The target is the low copy number virion structural protein from Bacillales.

Target sequence: MSGFAVSYVAGGRFDPPFMPTKRFPFIEGIRIEMSSSEPVVVHKYTVPQDAELISIAMAASRYYDTDYWGVKVNGKVLAKSIYTKDLPEGLYLMVVVPLKAGDEIELTYTNASQTGKAVWFNYQMLV

Starting nanobody (VHH) sequence: QVQLQESGGGLVQPGGSLRLSCAASGFTISDYIMSWVRQAPEKGLEWVSTILPIGGLTYYKDSVKGRFTVSRDNAKNTLYLQMNSLKPEDAAQYYCAREPALDANTGEYVADLRGQGTQVTVSS

Structure prediction before any mutation:
């Protein structure tokens, strides 16, 4: 299956949390490959320009419900313990995460199933 | 101030046993992914074993499965590695590590905190 559209319509918010200042979409994809002998793998992505992160899409060549992933931005936890399932999933933010050129997004995948696989993550940003 | 301090290394004959300890201070060990890694002379860091924070699930490098057991004592805030049936290839400096990972960019093993290590020597 090539490509999919990710959309989110926020309803029921009590505060106006989402105020993007940027308008042009920019998607950066990463691919992490791991063997059955690698219990945890990390990938560090350096943001190339000022941006606003709005979502992270995830896909894998194999899915196990014991595996999980997390995200840090400049060492600060954004998301932790997001378990994988039988199909592609993602992280959809109700508030943009502002980024500056040179910021680091650190993505950690815990291969608790101890299986060989590749995983793909797409950072969806506005620039 | 956060610290890890390994102990329990030494000289052992092949087939022997050692129990390594890693005392943690300044943080609660059960809140983090904790691992044992080792480094032989002229080699890079090698992953040995991991224990997850919740559930206490444990994982081992294939070459040590059935011989090594990782555990923790939350009351003492201490991580352990019980090493049985030791082989010459197990000789290395052993470190405990907090939040370890294989860095996909560099191929090197990293951690946000690591102790000074303890030496394990297996005579052959």
């Amino acid at each position: 299956m090539s490509g999919f559209a990710v959309s989110y319509v926020a309803g029921g918010r009590f505060d106006p949390p989402f105020m993007p200042t940027k308008r042009f979409p920019f998607i950066e994809g990463i691919r992490i490959e791991m063997s059955s002998s690698e219990p945890v793998v990390v990938h560090k992505y350096t943001v190339p320009q000022d941006a606003e992160l709005i979502s992270i899409a995830m896909a894998a060549s194999r899915y196990y419900d014991t595996d999980y992933w997390g995200v840090k931005v400049n060492g600060k936890v954004l998301a932790k313990s997001i378990y994988t399932k039988d199909l592609p999933e993602g992280l959809y933010l109700m508030v943009v995460v502002p980024l500056k050129a040179g910021d680091e997004i650190e993505l950690t995948y815990t291969n608790a199933s101890q299986t060989g696989k590749a995983v793909w993550f797409n950072y969806q940003m506005l620039v | 101030q956060v610290q890890l301090q390994e102990s329990g290394g030494g000289l052992v004959q092949p087939g022997g046993s050692l129990r390594l300890s890693c005392a943690a201070s300044g943080f609660t060990i059960s809140d983090y992914i904790m691992s044992w890694v080792r480094q032989a002379p002229e080699k890079g860091l090698e992953w040995v074993s991991t224990i997850l924070p919740i559930g206490g699930l444990t994982y081992y490098k294939d070459s040590v499965k059935g011989r090594f057991t990782v555990s923790r004592d939350n009351a003492k805030n201490t991580l352990y590695l019980q090493m049985n049936s030791l082989k010459p290839e197990d000789a290395a400096q052993y470190y405990c590590a907090r939040e370890p990972a294989l860095d996909a960019n560099t191929g090197e093993y990293v951690a946000d905190l690591r102790g000074q290590g303890t030496q394990v020597t297996v005579s052959s």

All structures and binding outcomes here come from prediction, and none has been measured.

## Position 53

What happens when the binder receives P53D in CDR2?

Predicted affinity increases, and this variant becomes the working design. The proline has no steady contact with the target, whereas the aspartate hydrogen-bonds to target Y68, and binder L52 settles against target T110. A carboxylate is a good partner for a tyrosine hydroxyl, which probably contributes to the gain.

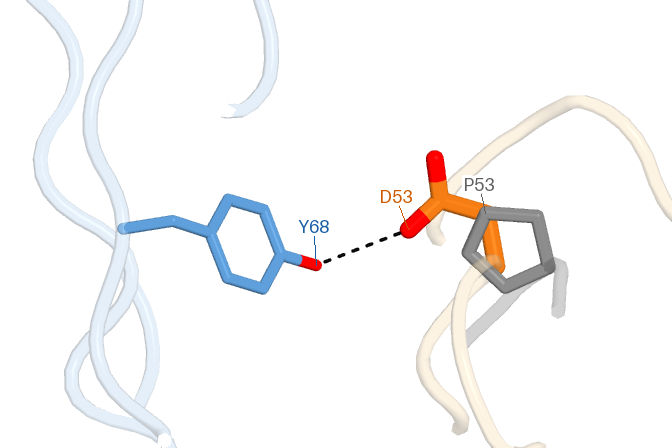
P53D near target Y68, with the old side chain in gray, the new one in orange and target residues in blue. These views use one predicted model apiece and draw its polar contacts as dashes; the text counts only contacts that most of the models share.

## Positions 50 and 101

How does T50W in CDR2 fare together with A101V in CDR3?

Predicted affinity is lower, so neither is kept. The tryptophan retains the threonine's contact with target P39 and also reaches V40 and T110, while the valine loses the alanine's contact with target V41. Binder L102 and D103 pick up contacts, but binder L52 leaves target T110 and the bond to target Y68 disappears. The added bulk may be displacing useful neighbours.

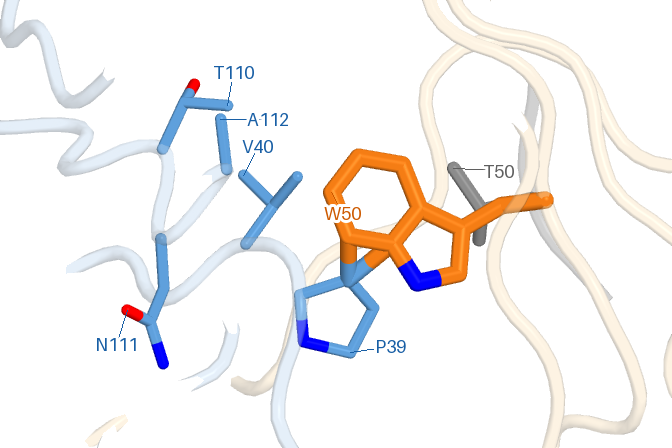
T50W with target P39, V40, T110, N111 and A112.

## Position 101

What does A101V do alone?

It is predicted to be severely damaging and is dropped. The alanine lies against V40, V41 and V42 on a target strand, but with valine the binder cannot be placed reliably. A branched side chain may not fit where CDR3 runs so close to that strand.

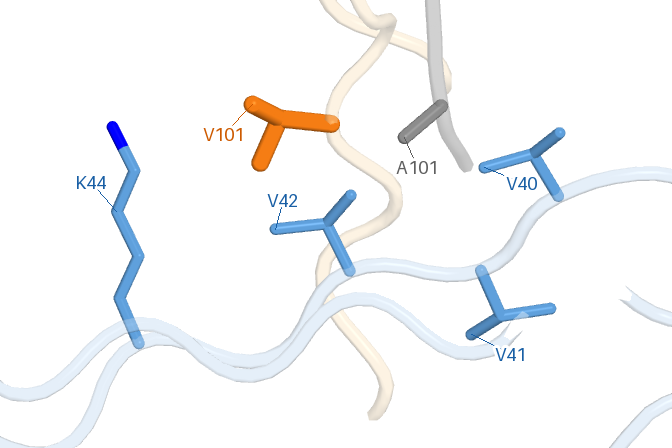
A101V with target V40, V41, V42 and K44.

## Position 59

What is the effect of Y59I in CDR2?

The replacement is predicted to be advantageous and joins the working design. The tyrosine touches target P39, A112 and Q114 and hydrogen-bonds to the A112 backbone. Isoleucine keeps only P39 and Q114, but the backbone of binder Y60 gains a hydrogen bond to target Q114. The smaller hydrophobic side chain may let the main chain sit better against this loop.

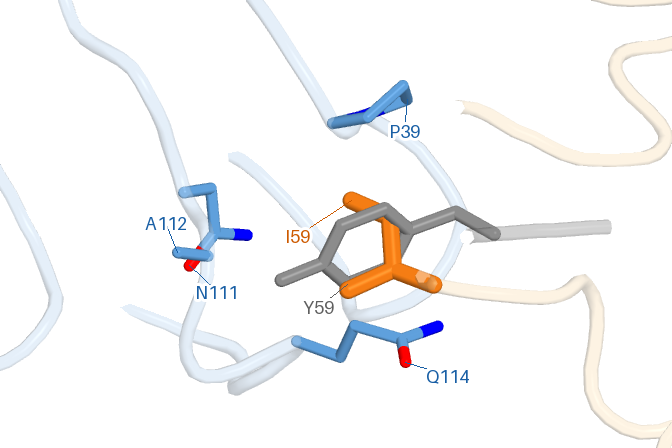
Y59I with target P39, N111, A112 and Q114.

## Positions 59 and 104

What if the reversal I59Y is paired with A104S in CDR3?

Predicted affinity decreases, and the working design stands. Tyrosine recovers its contacts with target A112, while binder Y60 loses its bond to target Q114. Serine adds a hydrogen bond to the backbone of target V42 but gives up the alanine's packing with target I32 and H43. Either exchange could be responsible.

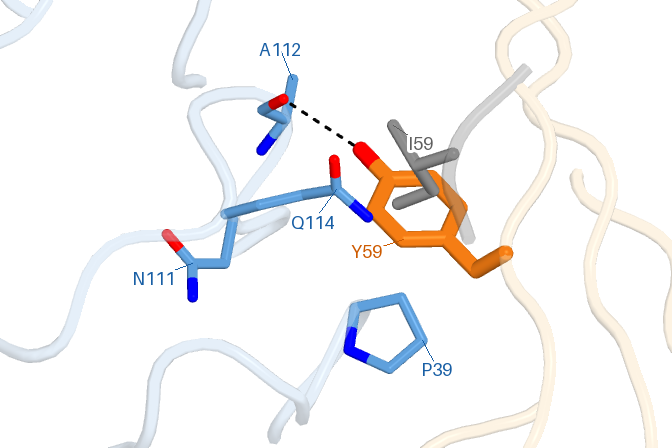
I59Y with target P39, N111, A112 and Q114.

## Positions 33 and 103

How does the binder respond to I33V in CDR1 plus D103T in CDR3?

Predicted affinity is much lower, and both are discarded. The isoleucine rests against target V40, which the shorter valine hardly reaches. Threonine makes fuller contact with target V42 than the aspartate does, and binder N105 leans on target H43. Poorer cover of V40 is a plausible cost, though these small shifts do not account for so large a drop.

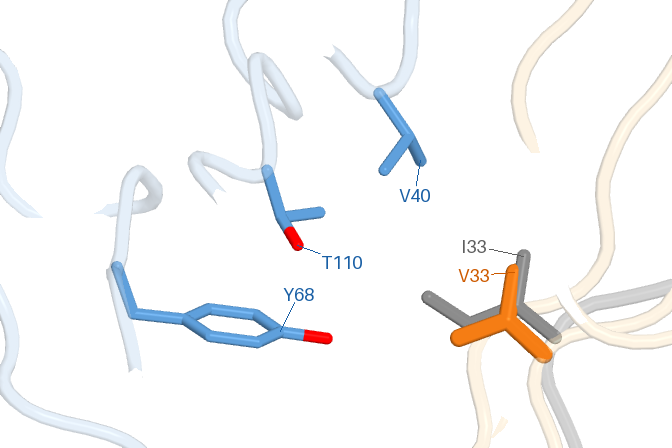
I33V with target V40, Y68 and T110.

## Positions 100 and 109

What follows from P100A and Y109G, both in CDR3?

The pair is predicted to be highly damaging and is not carried forward. In the working design, the proline only grazes target V40, and the tyrosine target S37 and E38. The variant has no dependable bound structure. Removing a proline and introducing a glycine both free the backbone, so the loop may lose its shape.

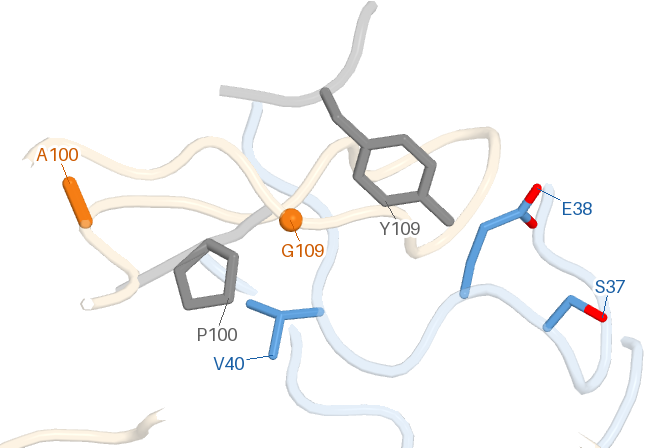
P100A and Y109G laid onto the earlier design's pose, with target S37, E38 and V40.

## Positions 103 and 104

What do the larger hydrophobic side chains of D103F and A104I do?

They are predicted to be tolerated, with no real gain, and are not adopted. The phenylalanine lies against target V42 and K44, where the aspartate only brushes V42. The isoleucine keeps target I32 and the backbone bond to V42, but trades H43 for V41. Meanwhile, binder A101 loses target V41 and binder N105 loses a hydrogen bond to target H43, so gains and losses may cancel.

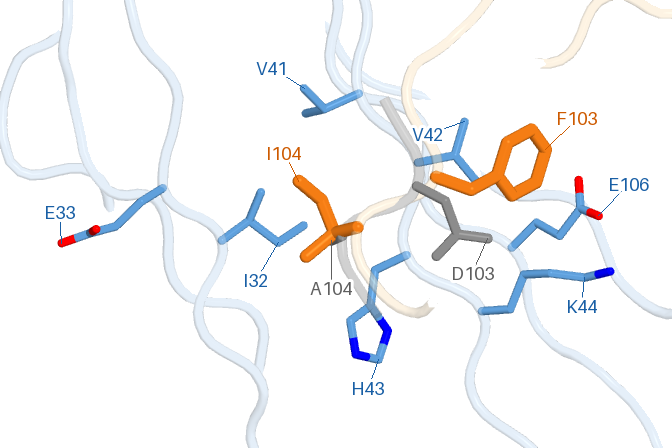
D103F and A104I with target residues including I32, V41, V42, H43 and K44.

## Positions 100 and 102

How does a variant with P100Y and L102V compare?

Its predicted affinity is higher, and it becomes the working design. The tyrosine rests on target P39, replacing the proline's faint contact with V40. The valine, like the leucine, touches target E38 and forms backbone hydrogen bonds with V40 and V42, although binder A101 loses target V41. Aromatic rings stack well on proline, and valine suits an extended backbone, so either replacement could help.

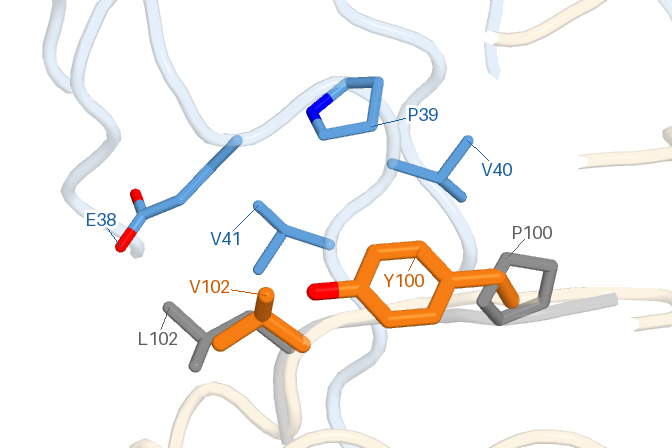
P100Y and L102V with target E38, P39, V40 and V41.

## Position 54

What happens when I54K puts a positive charge in CDR2?

Predicted affinity is essentially unchanged, and the isoleucine stays. It sits against target Y68 and S81, whereas the lysine ends up near the like charge of target K80. That exchange looks unfavourable, so the contacts do not explain the neutral result.

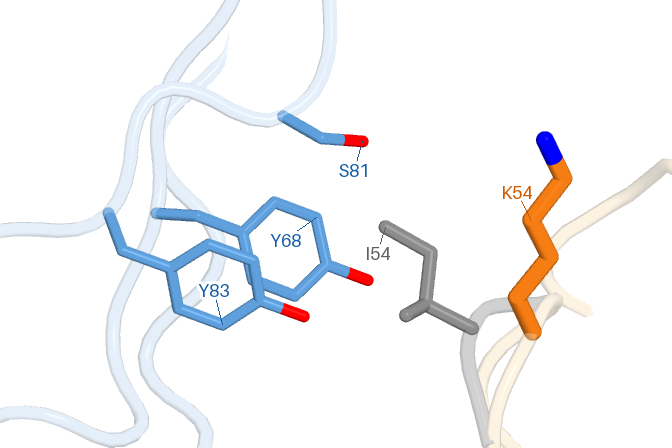
I54K with target Y68, S81 and Y83.

## Positions 54 and 108

What if I54K comes with E108R in CDR3?

Predicted affinity again holds level, and neither is retained. In place of the isoleucine's packing with target Y68 and S81, the lysine just skims S81. Binder position 108 has no lasting target contact with either charge, which may be why the reversal seems to matter little.

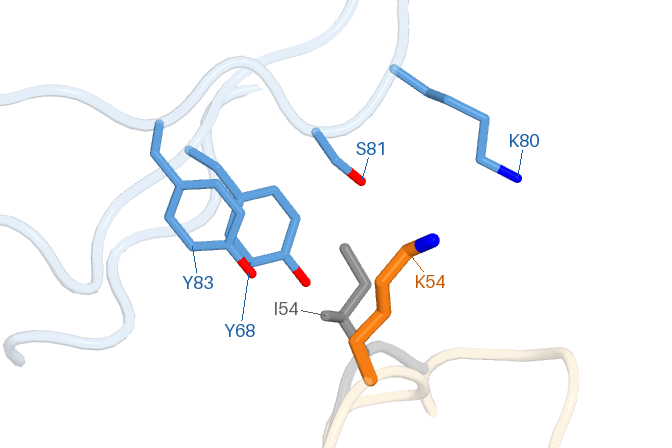
I54K with target Y68, K80, S81 and Y83.

## Positions 54 and 100

And what if I54K comes with Y100M?

Predicted affinity increases, and both enter the working design. The lysine now hydrogen-bonds to target S81, replacing the isoleucine's packing. The methionine has only light contact with target P39 and V40, where the tyrosine sits on P39, and binder N105 loses its bond to target H43. Since I54K alone is neutral, the gain may come from the methionine or from the combination; the contacts do not settle which.

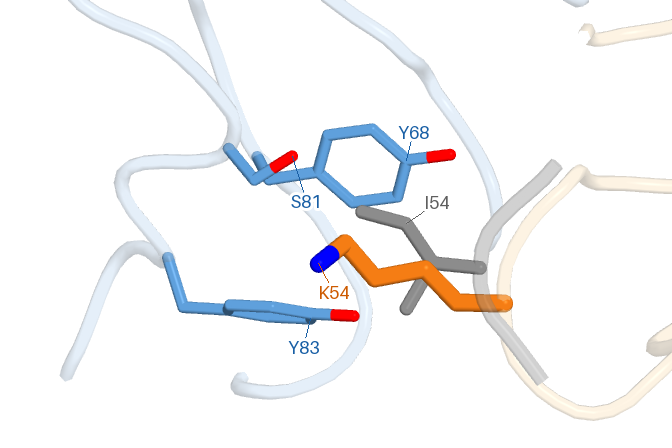
I54K beside target Y68, S81 and Y83.

## Position 50

Does it matter if T50V swaps a hydroxyl for a methyl group?

Yes, it is predicted to be damaging, so the threonine remains. Valine makes firmer contact with target P39, binder W47 gains a hydrogen bond to the backbone of target S37, and binder A101 regains target V41. However, binder I33 comes away from target V40, a loss that may outweigh those additions.

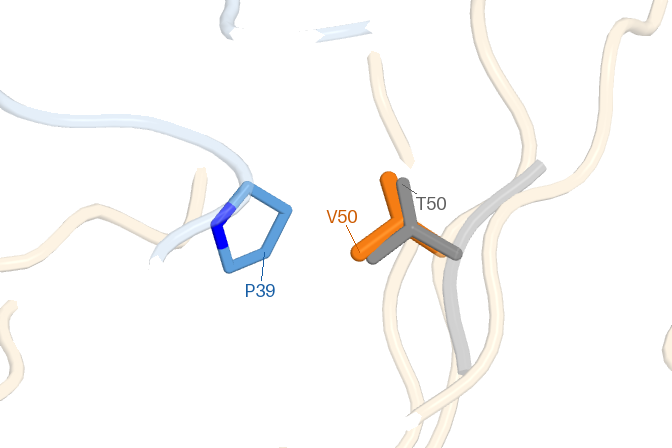
T50V with target P39.

## Positions 33 and 105

What comes of combining I33L with N105T in CDR3?

The pair is predicted to be tolerated but brings no advantage, and it is left out. Leucine covers target V40 as isoleucine does, suggesting that either hydrophobic shape has enough reach. The asparagine is only marginally in touch with target H43 and K44, and the threonine with H43. Binder K54 loses its bond to target S81 at no evident net cost.

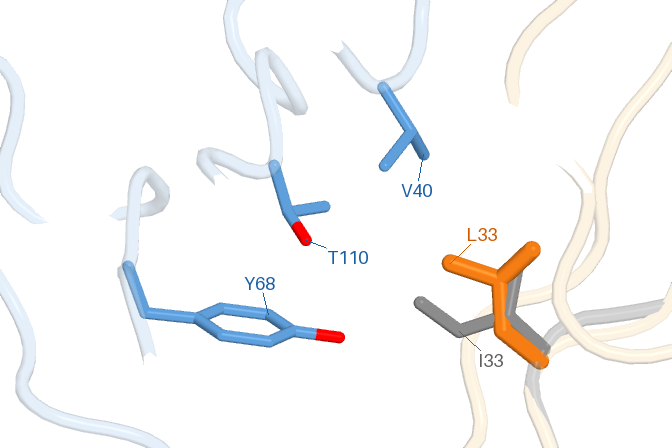
I33L with target V40, Y68 and T110.

## Position 59 revisited

What does I59Y do by itself?

Predicted affinity decreases sharply, and the isoleucine is kept. The tyrosine bonds to the backbone of target A112 and touches A112 and Q114, but the isoleucine's contact with target P39 is gone, as is the bond from binder D53 to target Y68. The larger ring may shift how CDR2 sits. Every comparison of these two residues here favours the design with isoleucine.

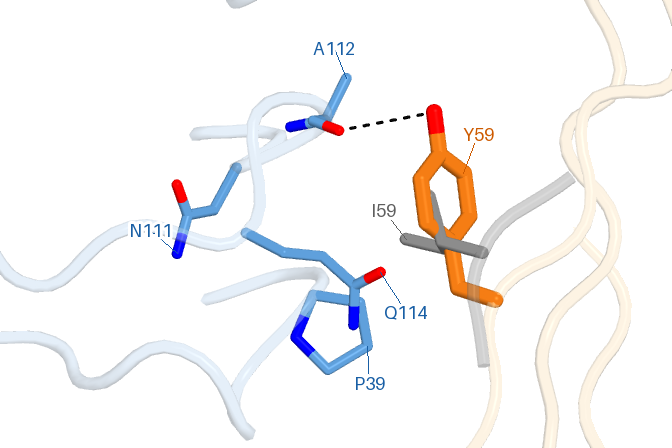
I59Y beside target P39, N111, A112 and Q114.

## Position 52

How does L52I in CDR2 affect the design?

Predicted affinity stays about the same, so the leucine remains. Leucine contacts target T110, while isoleucine contacts target Y68 instead. One packing contact appears to substitute for the other.

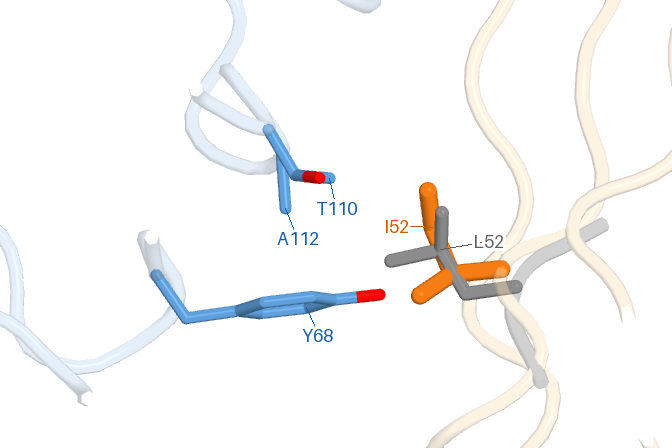
L52I with target Y68, T110 and A112.

## The resulting design

The best design overall carries P53D, I54K, Y59I, P100M and L102V. Its predicted affinity is much higher than that of the starting nanobody, and its interface is modelled with confidence.

Final sequence: QVQLQESGGGLVQPGGSLRLSCAASGFTISDYIMSWVRQAPEKGLEWVSTILDKGGLTIYKDSVKGRFTVSRDNAKNTLYLQMNSLKPEDAAQYYCAREMAVDANTGEYVADLRGQGTQVTVSS

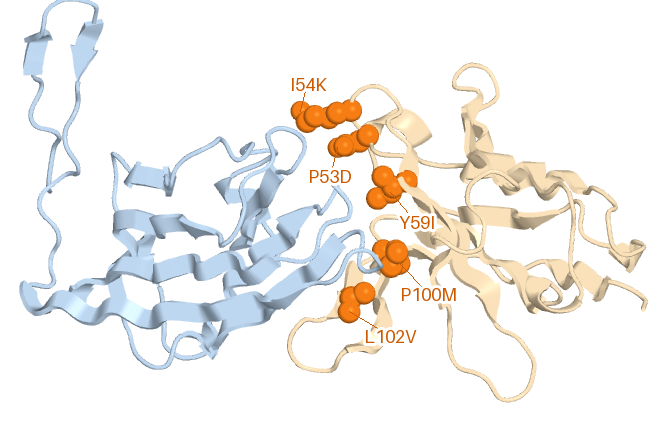
The final complex, with the target in pale blue, the binder in pale orange and side chains that differ from the start as orange spheres.

## What does this target want from a binder?

The predictions favour a CDR3 that pairs with the target strand from V40 to V42 through the backbones of binder residues 102 and 104. Binder position 101 does best as the small alanine, valine serves at 102 against target E38, and alanine at 104 meets target I32 and H43. Larger hydrophobic residues at 103 and 104 are tolerated together. Binder position 33 appears to need the reach of isoleucine or leucine to cover target V40.

In CDR2, the predictions favour aspartate at 53 to bond with target Y68, leucine or isoleucine at 52, and isoleucine at 59 against target P39 and Q114. Binder framework residues add support, W47 at target S37 and P39 and Y60 at target Q114. Binder K54 and M100 are favoured as a pair.

The predictions argue against valine at binder position 101 or 50 and tyrosine at 59, and against the pairs I33V with D103T and P100A with Y109G. A new contact is best judged by what happens around it, since several variants add one, lose another elsewhere and end with lower predicted affinity.